# Substitutions in a minibinder against a Terrisporobacter PdaC domain-containing protein

A phenylalanine projects from a helix in the middle of the target site, with nonpolar side chains beside it and polar and charged ones farther out. The target is a deacetylase PdaC domain-containing protein from Terrisporobacter, possibly a single domain of it. All structures here are computed, and every effect on binding is a prediction rather than a measurement.

Target sequence: MKKLISLTLCFLLFFTNISYAQTTNISTSIKDLEIVRDKISLMVKEISGDKHIDISKFKEEVKCCESILATRANQLSKDYSNESNIELKAAYSSLLYVSSLYALSLNSIMVYMHNNSKSQYFIDICTTYRDGTLALDEIKLNF

Starting binder sequence: MAEKIIKDLREIIAAGGGIAIHEIEVGNRIIYVFWFRYGDPSLPPDDENVEHQVRIIVKEDKDDPDSAYVVANKEFKSLDEAVEFIKKELEELL

Co-folded model of the target and the binder:
Amino acid sequence: MKKLISLTLCFLLFFTNISYAQTTNISTSIKDLEIVRDKISLMVKEISGDKHIDISKFKEEVKCCESILATRANQLSKDYSNESNIELKAAYSSLLYVSSLYALSLNSIMVYMHNNSKSQYFIDICTTYRDGTLALDEIKLNF
Amino acid sequence: MAEKIIKDLREIIAAGGGIAIHEIEVGNRIIYVFWFRYGDPSLPPDDENVEHQVRIIVKEDKDDPDSAYVVANKEFKSLDEAVEFIKKELEELL
């Protein structure tokens, strides 16, 4: 009796861990992308203001964001490849799309800081940020 | 036209969006209006702890990225001042 109950509880915990791991990967990816979203927003404020720009500080922030994105993209690519459920597979590819747009925004920040007379780079920062954020918000409506 | 653009941007900013962007194609040129909201997104946009910034960029030749330049860039502590600034600048550009 106690051994059978213990085995059943172990199976339930195992299934809970699998389901929890899948939900946690999506939730963790959303949270990490929201961190990058907020950091890009703050960098855009500093770039746009009349304040003195500390290029080395911006490089550190961009590298921090790129590290977050690289970690998430690597995990999302693995999750996508191993997933057979069509809706979860679509969620992973959509999160990868958001990650790519924020990476482009961060790259545009770096390019703009080295040539801030080229206003097209500022447009690129903002439009990729907007598109990434719209895509992220759409994913959040389903999860 | 300017009033509709301001209404659309205002709705995005009121919903807690961090950045509102509007692109206006006028012949061969594109006018970009960037409106940035900073502070707690749960606050109303006219709250004293919400900051606003407007940057306006004109691209004189939509096919030439090098033709883009900043026309205006200003920070506001008041929602109404940001709205009036956008209205004034668009009336001059359109």

The 94-residue binder lays four strands across that phenylalanine, F122, and the surrounding target helices. Each mutant is made from, and compared with, the best design so far, called the incumbent.

## The sheet over target F122 and I123

Mutant 1 combines I21→E, F34→Y and R55→I and ranks far lower than the starting design. Binder E21 forms a salt bridge with target R130 but leaves C126. Binder Y34 loses target F122 and I123, and binder I55 loses target S48. The new charge pair probably cannot repay so much lost packing.

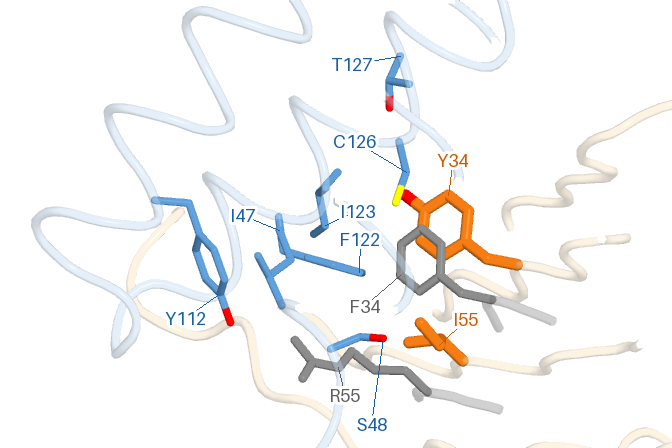
Binder R55→I and F34→Y near target S48, F122, I123 and C126, with old side chains gray, new ones orange and target residues blue. In every panel, a dashed line is a polar contact in that particular model; the description keeps to bonds found in a majority of the models.

With Y32→F and V70→A, mutant 2 ranks about level with the incumbent and is not retained. Either ring at binder position 32 rests against target I123, suggesting that the hydroxyl is dispensable. Binder A70 adds a backbone hydrogen bond to target S119 without evident benefit.

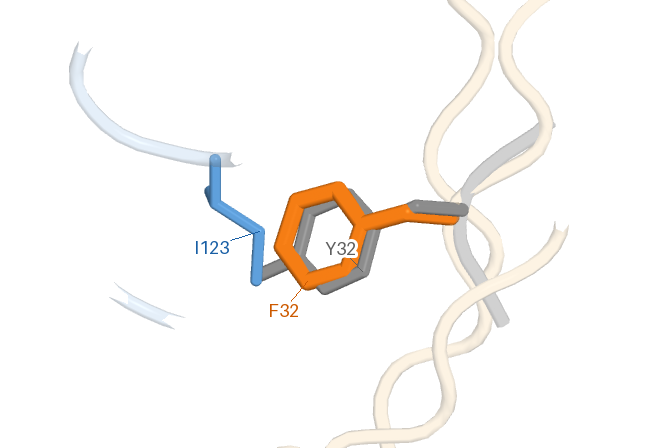
Binder Y32→F beside target I123.

Mutant 3, carrying E51→L and R55→M on strand 3, scores below the incumbent. Methionine preserves the contacts with target S48 and F122, but leucine cannot replace the salt bridge to target K45, a plausible source of the decline.

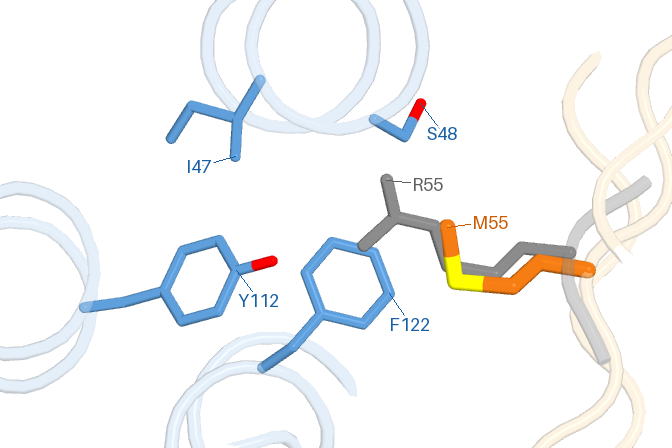
Binder R55→M among target I47, S48, Y112 and F122.

The combination of I21→V, Y32→R and I57→L in mutant 4 is predicted to diminish binding greatly. The original side chains cover target S119, F122, I123, C126 and R130. The mutant cannot be placed reliably on the target, so its contacts offer no explanation.

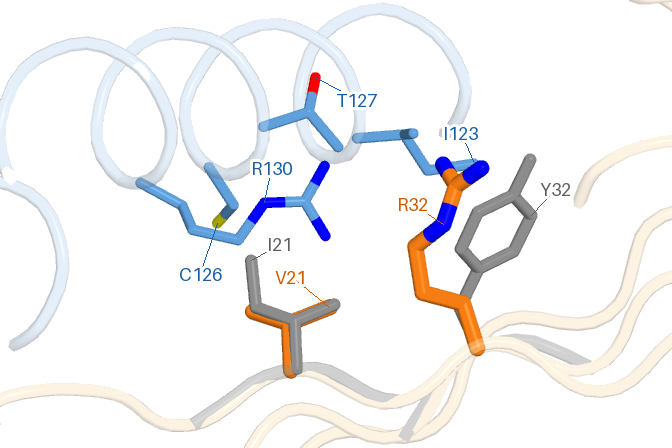
Binder I21→V and Y32→R, overlaid on the incumbent's pose, near target I123, C126, T127 and R130.

## Strand 2 along target V44 and K45

Mutant 5 pairs F36→H with A68→I and scores far below the incumbent. Binder F36 spans target V44, F122 and C126, whereas histidine keeps only V44 of these and hydrogen-bonds to target S41. On strand 4, binder I68 reaches target I123 as well as S119. Either lost nonpolar contact or added bulk at position 68 could be responsible.

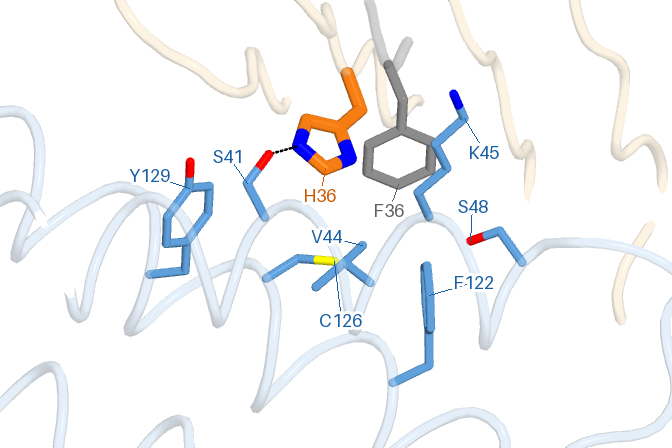
Binder F36→H near target S41, V44, F122 and C126.

Y38→P and R55→L together rank mutant 6 lower. Proline still touches target K45 but has no hydroxyl to bond to its backbone, and it may distort the strand. Binder L55 keeps target F122 and gives up S48, while binder I57 loses its contact with F122.

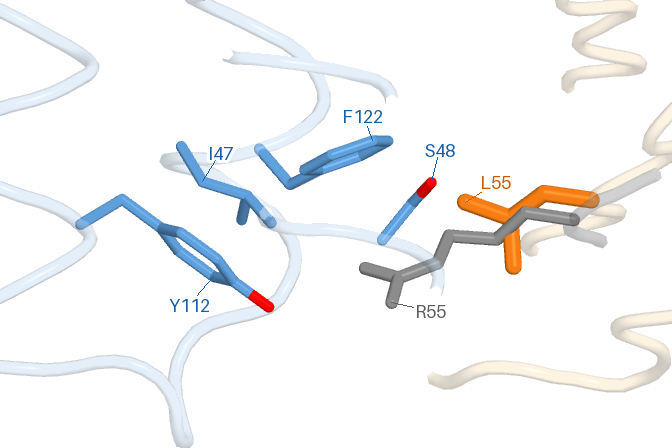
Binder R55→L with target I47, S48, Y112 and F122.

## Along the target helix from S119 to R130

Mutant 7 introduces I19→T, I21→M and I57→L, which are jointly predicted to diminish binding. Binder T19 stays against target Y129, the methionine trades target C126 for T127, and the leucine loses target S119. I57→L also occurs in mutant 4, hinting that side-chain shape matters here, although neither mutant isolates it.

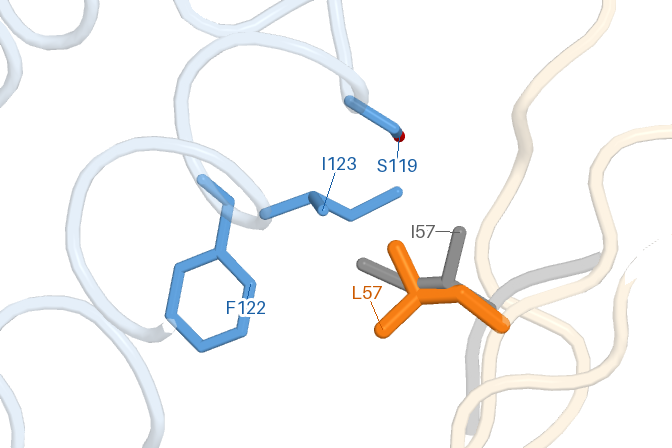
Binder I57→L beside target S119, F122 and I123.

Mutant 8, with F34→E and E51→D, ranks far lower. Binder E34 retains target F122 but loses I123 and C126, and its charge probably suits this nonpolar patch poorly. Binder D51, one methylene shorter than glutamate, no longer pairs with target K45.

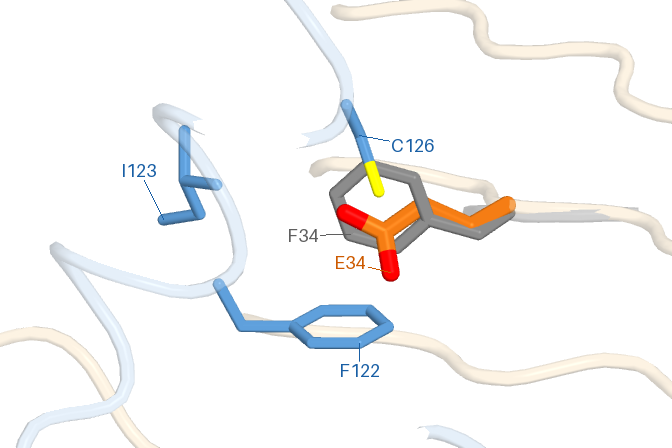
Binder F34→E with target F122, I123 and C126.

## The flanks at target S48 and R130

R55→H and V70→I leave the rank of mutant 9 essentially unchanged. Histidine keeps target S48 and F122 and hydrogen-bonds to the serine, while binder I70 only grazes target Y112 and S119. Gains and losses may cancel, since binder Q53 loses its bond to the target S48 backbone, and binder F34 and F36 lose target F122.

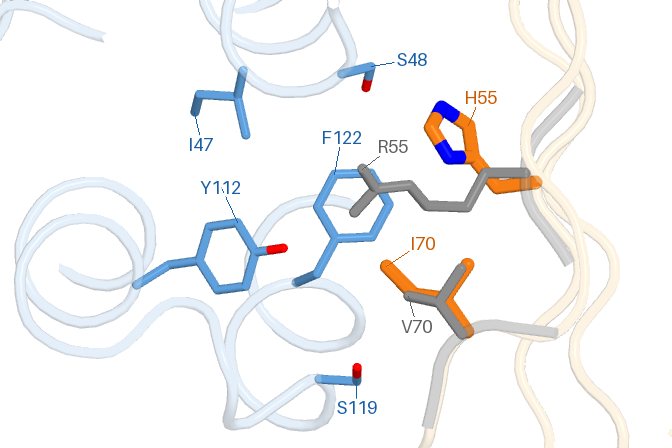
Binder R55→H and V70→I near target S48, Y112, S119 and F122.

Mutant 10 carries F36→R and P65→E and scores on a par with the incumbent. Arginine loses target F122 and C126, but still lies against V44 and hydrogen-bonds to S48. In a binder loop, E65 touches target Q120 as proline does. A ring at position 36 thus appears unnecessary in this combination, so ring packing alone may not explain mutant 5.

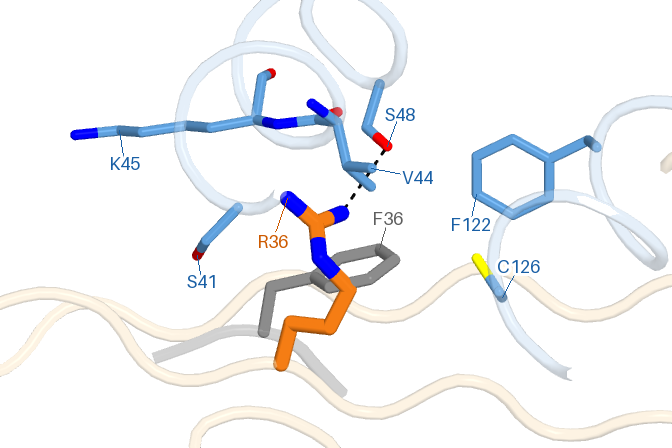
Binder F36→R near target V44, S48, F122 and C126.

In mutant 11, I21→Y and Q53→L have little predicted effect on binding. Tyrosine exchanges target C126 for T127 while keeping R130, so the same exchange in mutant 7 need not be harmful. Leucine remains against target S48 but cannot hydrogen-bond to its backbone.

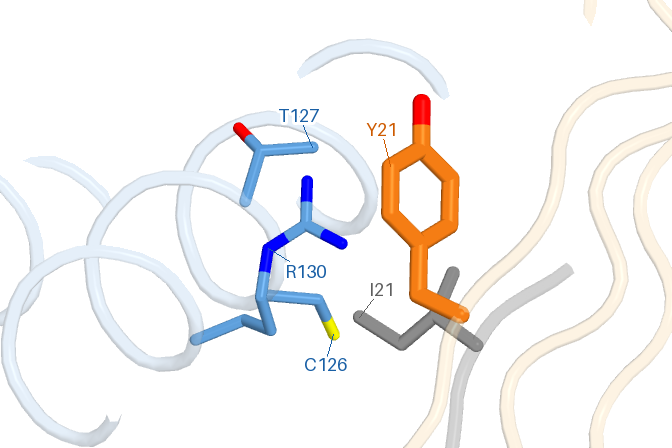
Binder I21→Y beside target C126, T127 and R130.

Mutant 12 combines I21→F with E75→L and ranks about the same, leaving the starting design as the incumbent. The ring keeps target C126 and R130 and adds T127, while binder position 75 loses a marginal contact with target G49. Position 21 seems to accommodate a larger side chain without profiting from it.

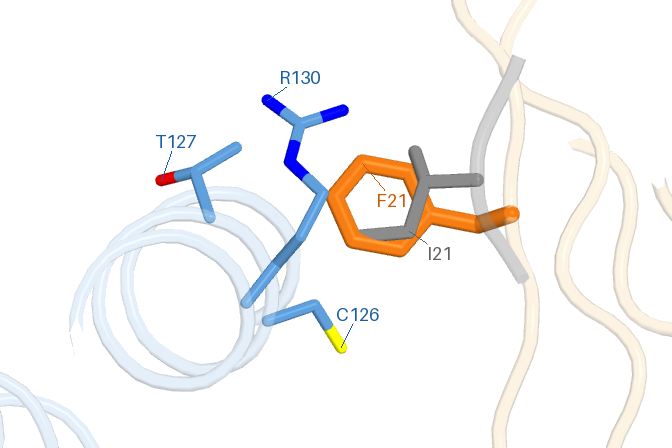
Binder I21→F beside target C126, T127 and R130.

## Around the target turn from S48 to D50

Mutant 13, carrying Q53→S and R55→V, ranks higher and becomes the incumbent. Both shortened side chains withdraw from target S48, although valine still meets F122. Binder I19 gains target C126 and R130, and binder F34 loses target F122. A less bulky strand 3 may let the sheet settle differently, but the contacts do not clearly explain the gain.

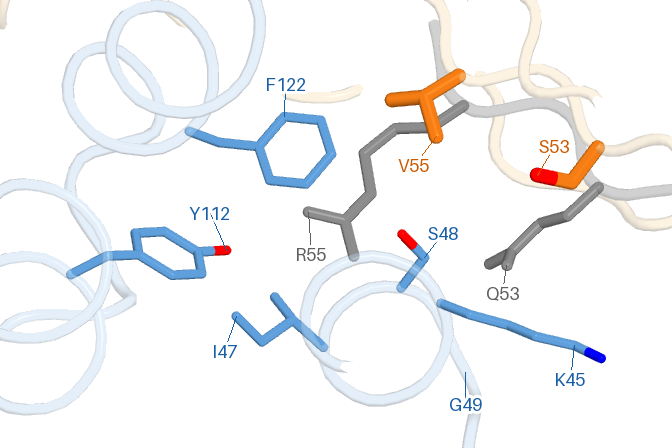
Binder Q53→S and R55→V near target K45, S48, Y112 and F122.

Together, G17→D, V55→R and E75→Y are predicted to boost binding, and mutant 14 takes over as the incumbent, with S53 carried forward. Two previously unengaged binder positions join the interface. Loop residue D17 hydrogen-bonds to target Y129 and, through its backbone, to target K45. On strand 4, binder Y75 lies against target G49 and D50 and bonds to the G49 backbone.

The restored binder R55 keeps target F122 and now hydrogen-bonds to target Y112, while binder I19 shifts from target C126 and R130 to S41, V44 and K45. The wider polar network plausibly supplies the gain, though no single substitution can be credited.

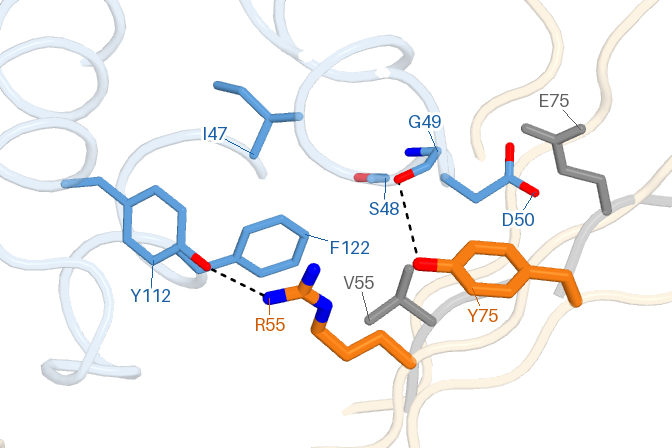
Binder V55→R and E75→Y near target G49, D50, Y112 and F122.

## The periphery and the central strands

Mutant 15 adds K4→E, H22→Q and V71→A, scores about even with the incumbent and is not retained. These binder positions, on helix 1, strand 1 and strand 4 respectively, make no persistent contact with the target before or after substitution.

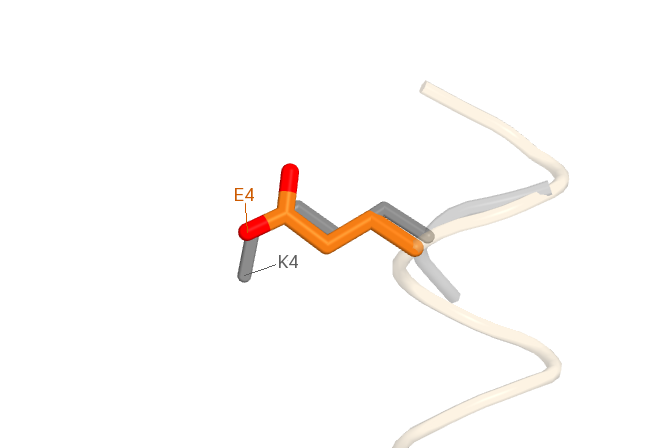
Binder K4→E, with no target residue near enough to be drawn.

With F36→I, R55→Q and I57→L, mutant 16 scores below the incumbent. Binder I36 touches target K45 in place of V44, S48 and F122, and binder Q55 loses the bond to target Y112. Binder L57 keeps target S119 and I123, but the backbone bond from binder R37 to target K45 disappears. Several of these changes may share the cost.

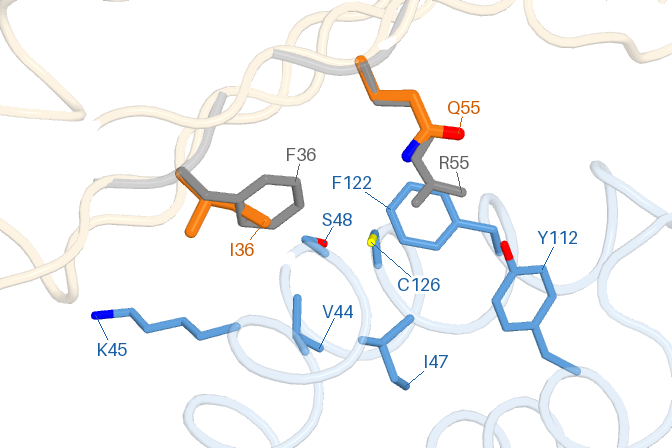
Binder F36→I and R55→Q near target V44, K45, S48, Y112 and F122.

## The complete interface

Mutant 14 is the best design overall. It ranks higher than the start, from which it differs by G17→D, Q53→S and E75→Y, and its interface is modeled with confidence.

Final binder sequence: MAEKIIKDLREIIAAGDGIAIHEIEVGNRIIYVFWFRYGDPSLPPDDENVEHSVRIIVKEDKDDPDSAYVVANKYFKSLDEAVEFIKKELEELL

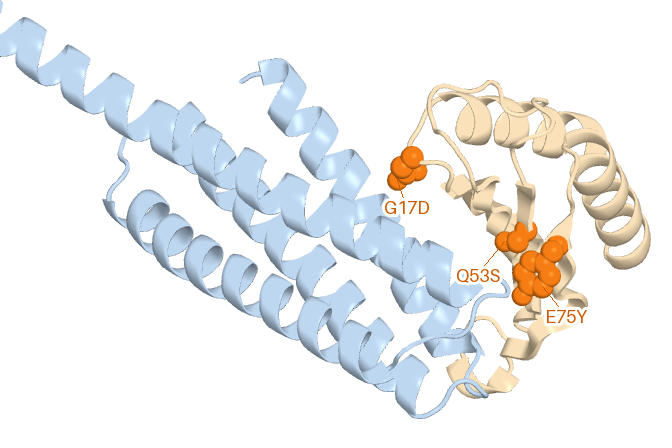
The whole complex, with the target pale blue, the binder pale orange and the side chains that differ from the start as orange spheres.

The predictions favor a largely nonpolar sheet face over target V44, F122, I123 and C126: an aromatic ring at binder position 32, phenylalanine at 34 and 36, and isoleucine at 19 and 57. Position 21 accepts isoleucine or an aromatic ring, and position 36 tolerates arginine in one combination.

Around this center, they favor polar partners. Binder D17 meets target Y129, binder R55 meets target Y112, and binder Y38 and Y75 bond to the target backbone at K45 and G49, with a small serine at binder position 53. Binder E23, K59 and D66 pair with target R130, Q120 and K118 respectively, although no mutant tests them.

Lower-ranking designs repeatedly carry a more polar side chain at binder position 34, leucine at 57, or a replacement for E51 that drops the starting salt bridge. These are the main substitutions the predictions argue against, with the caution that each appears only alongside others.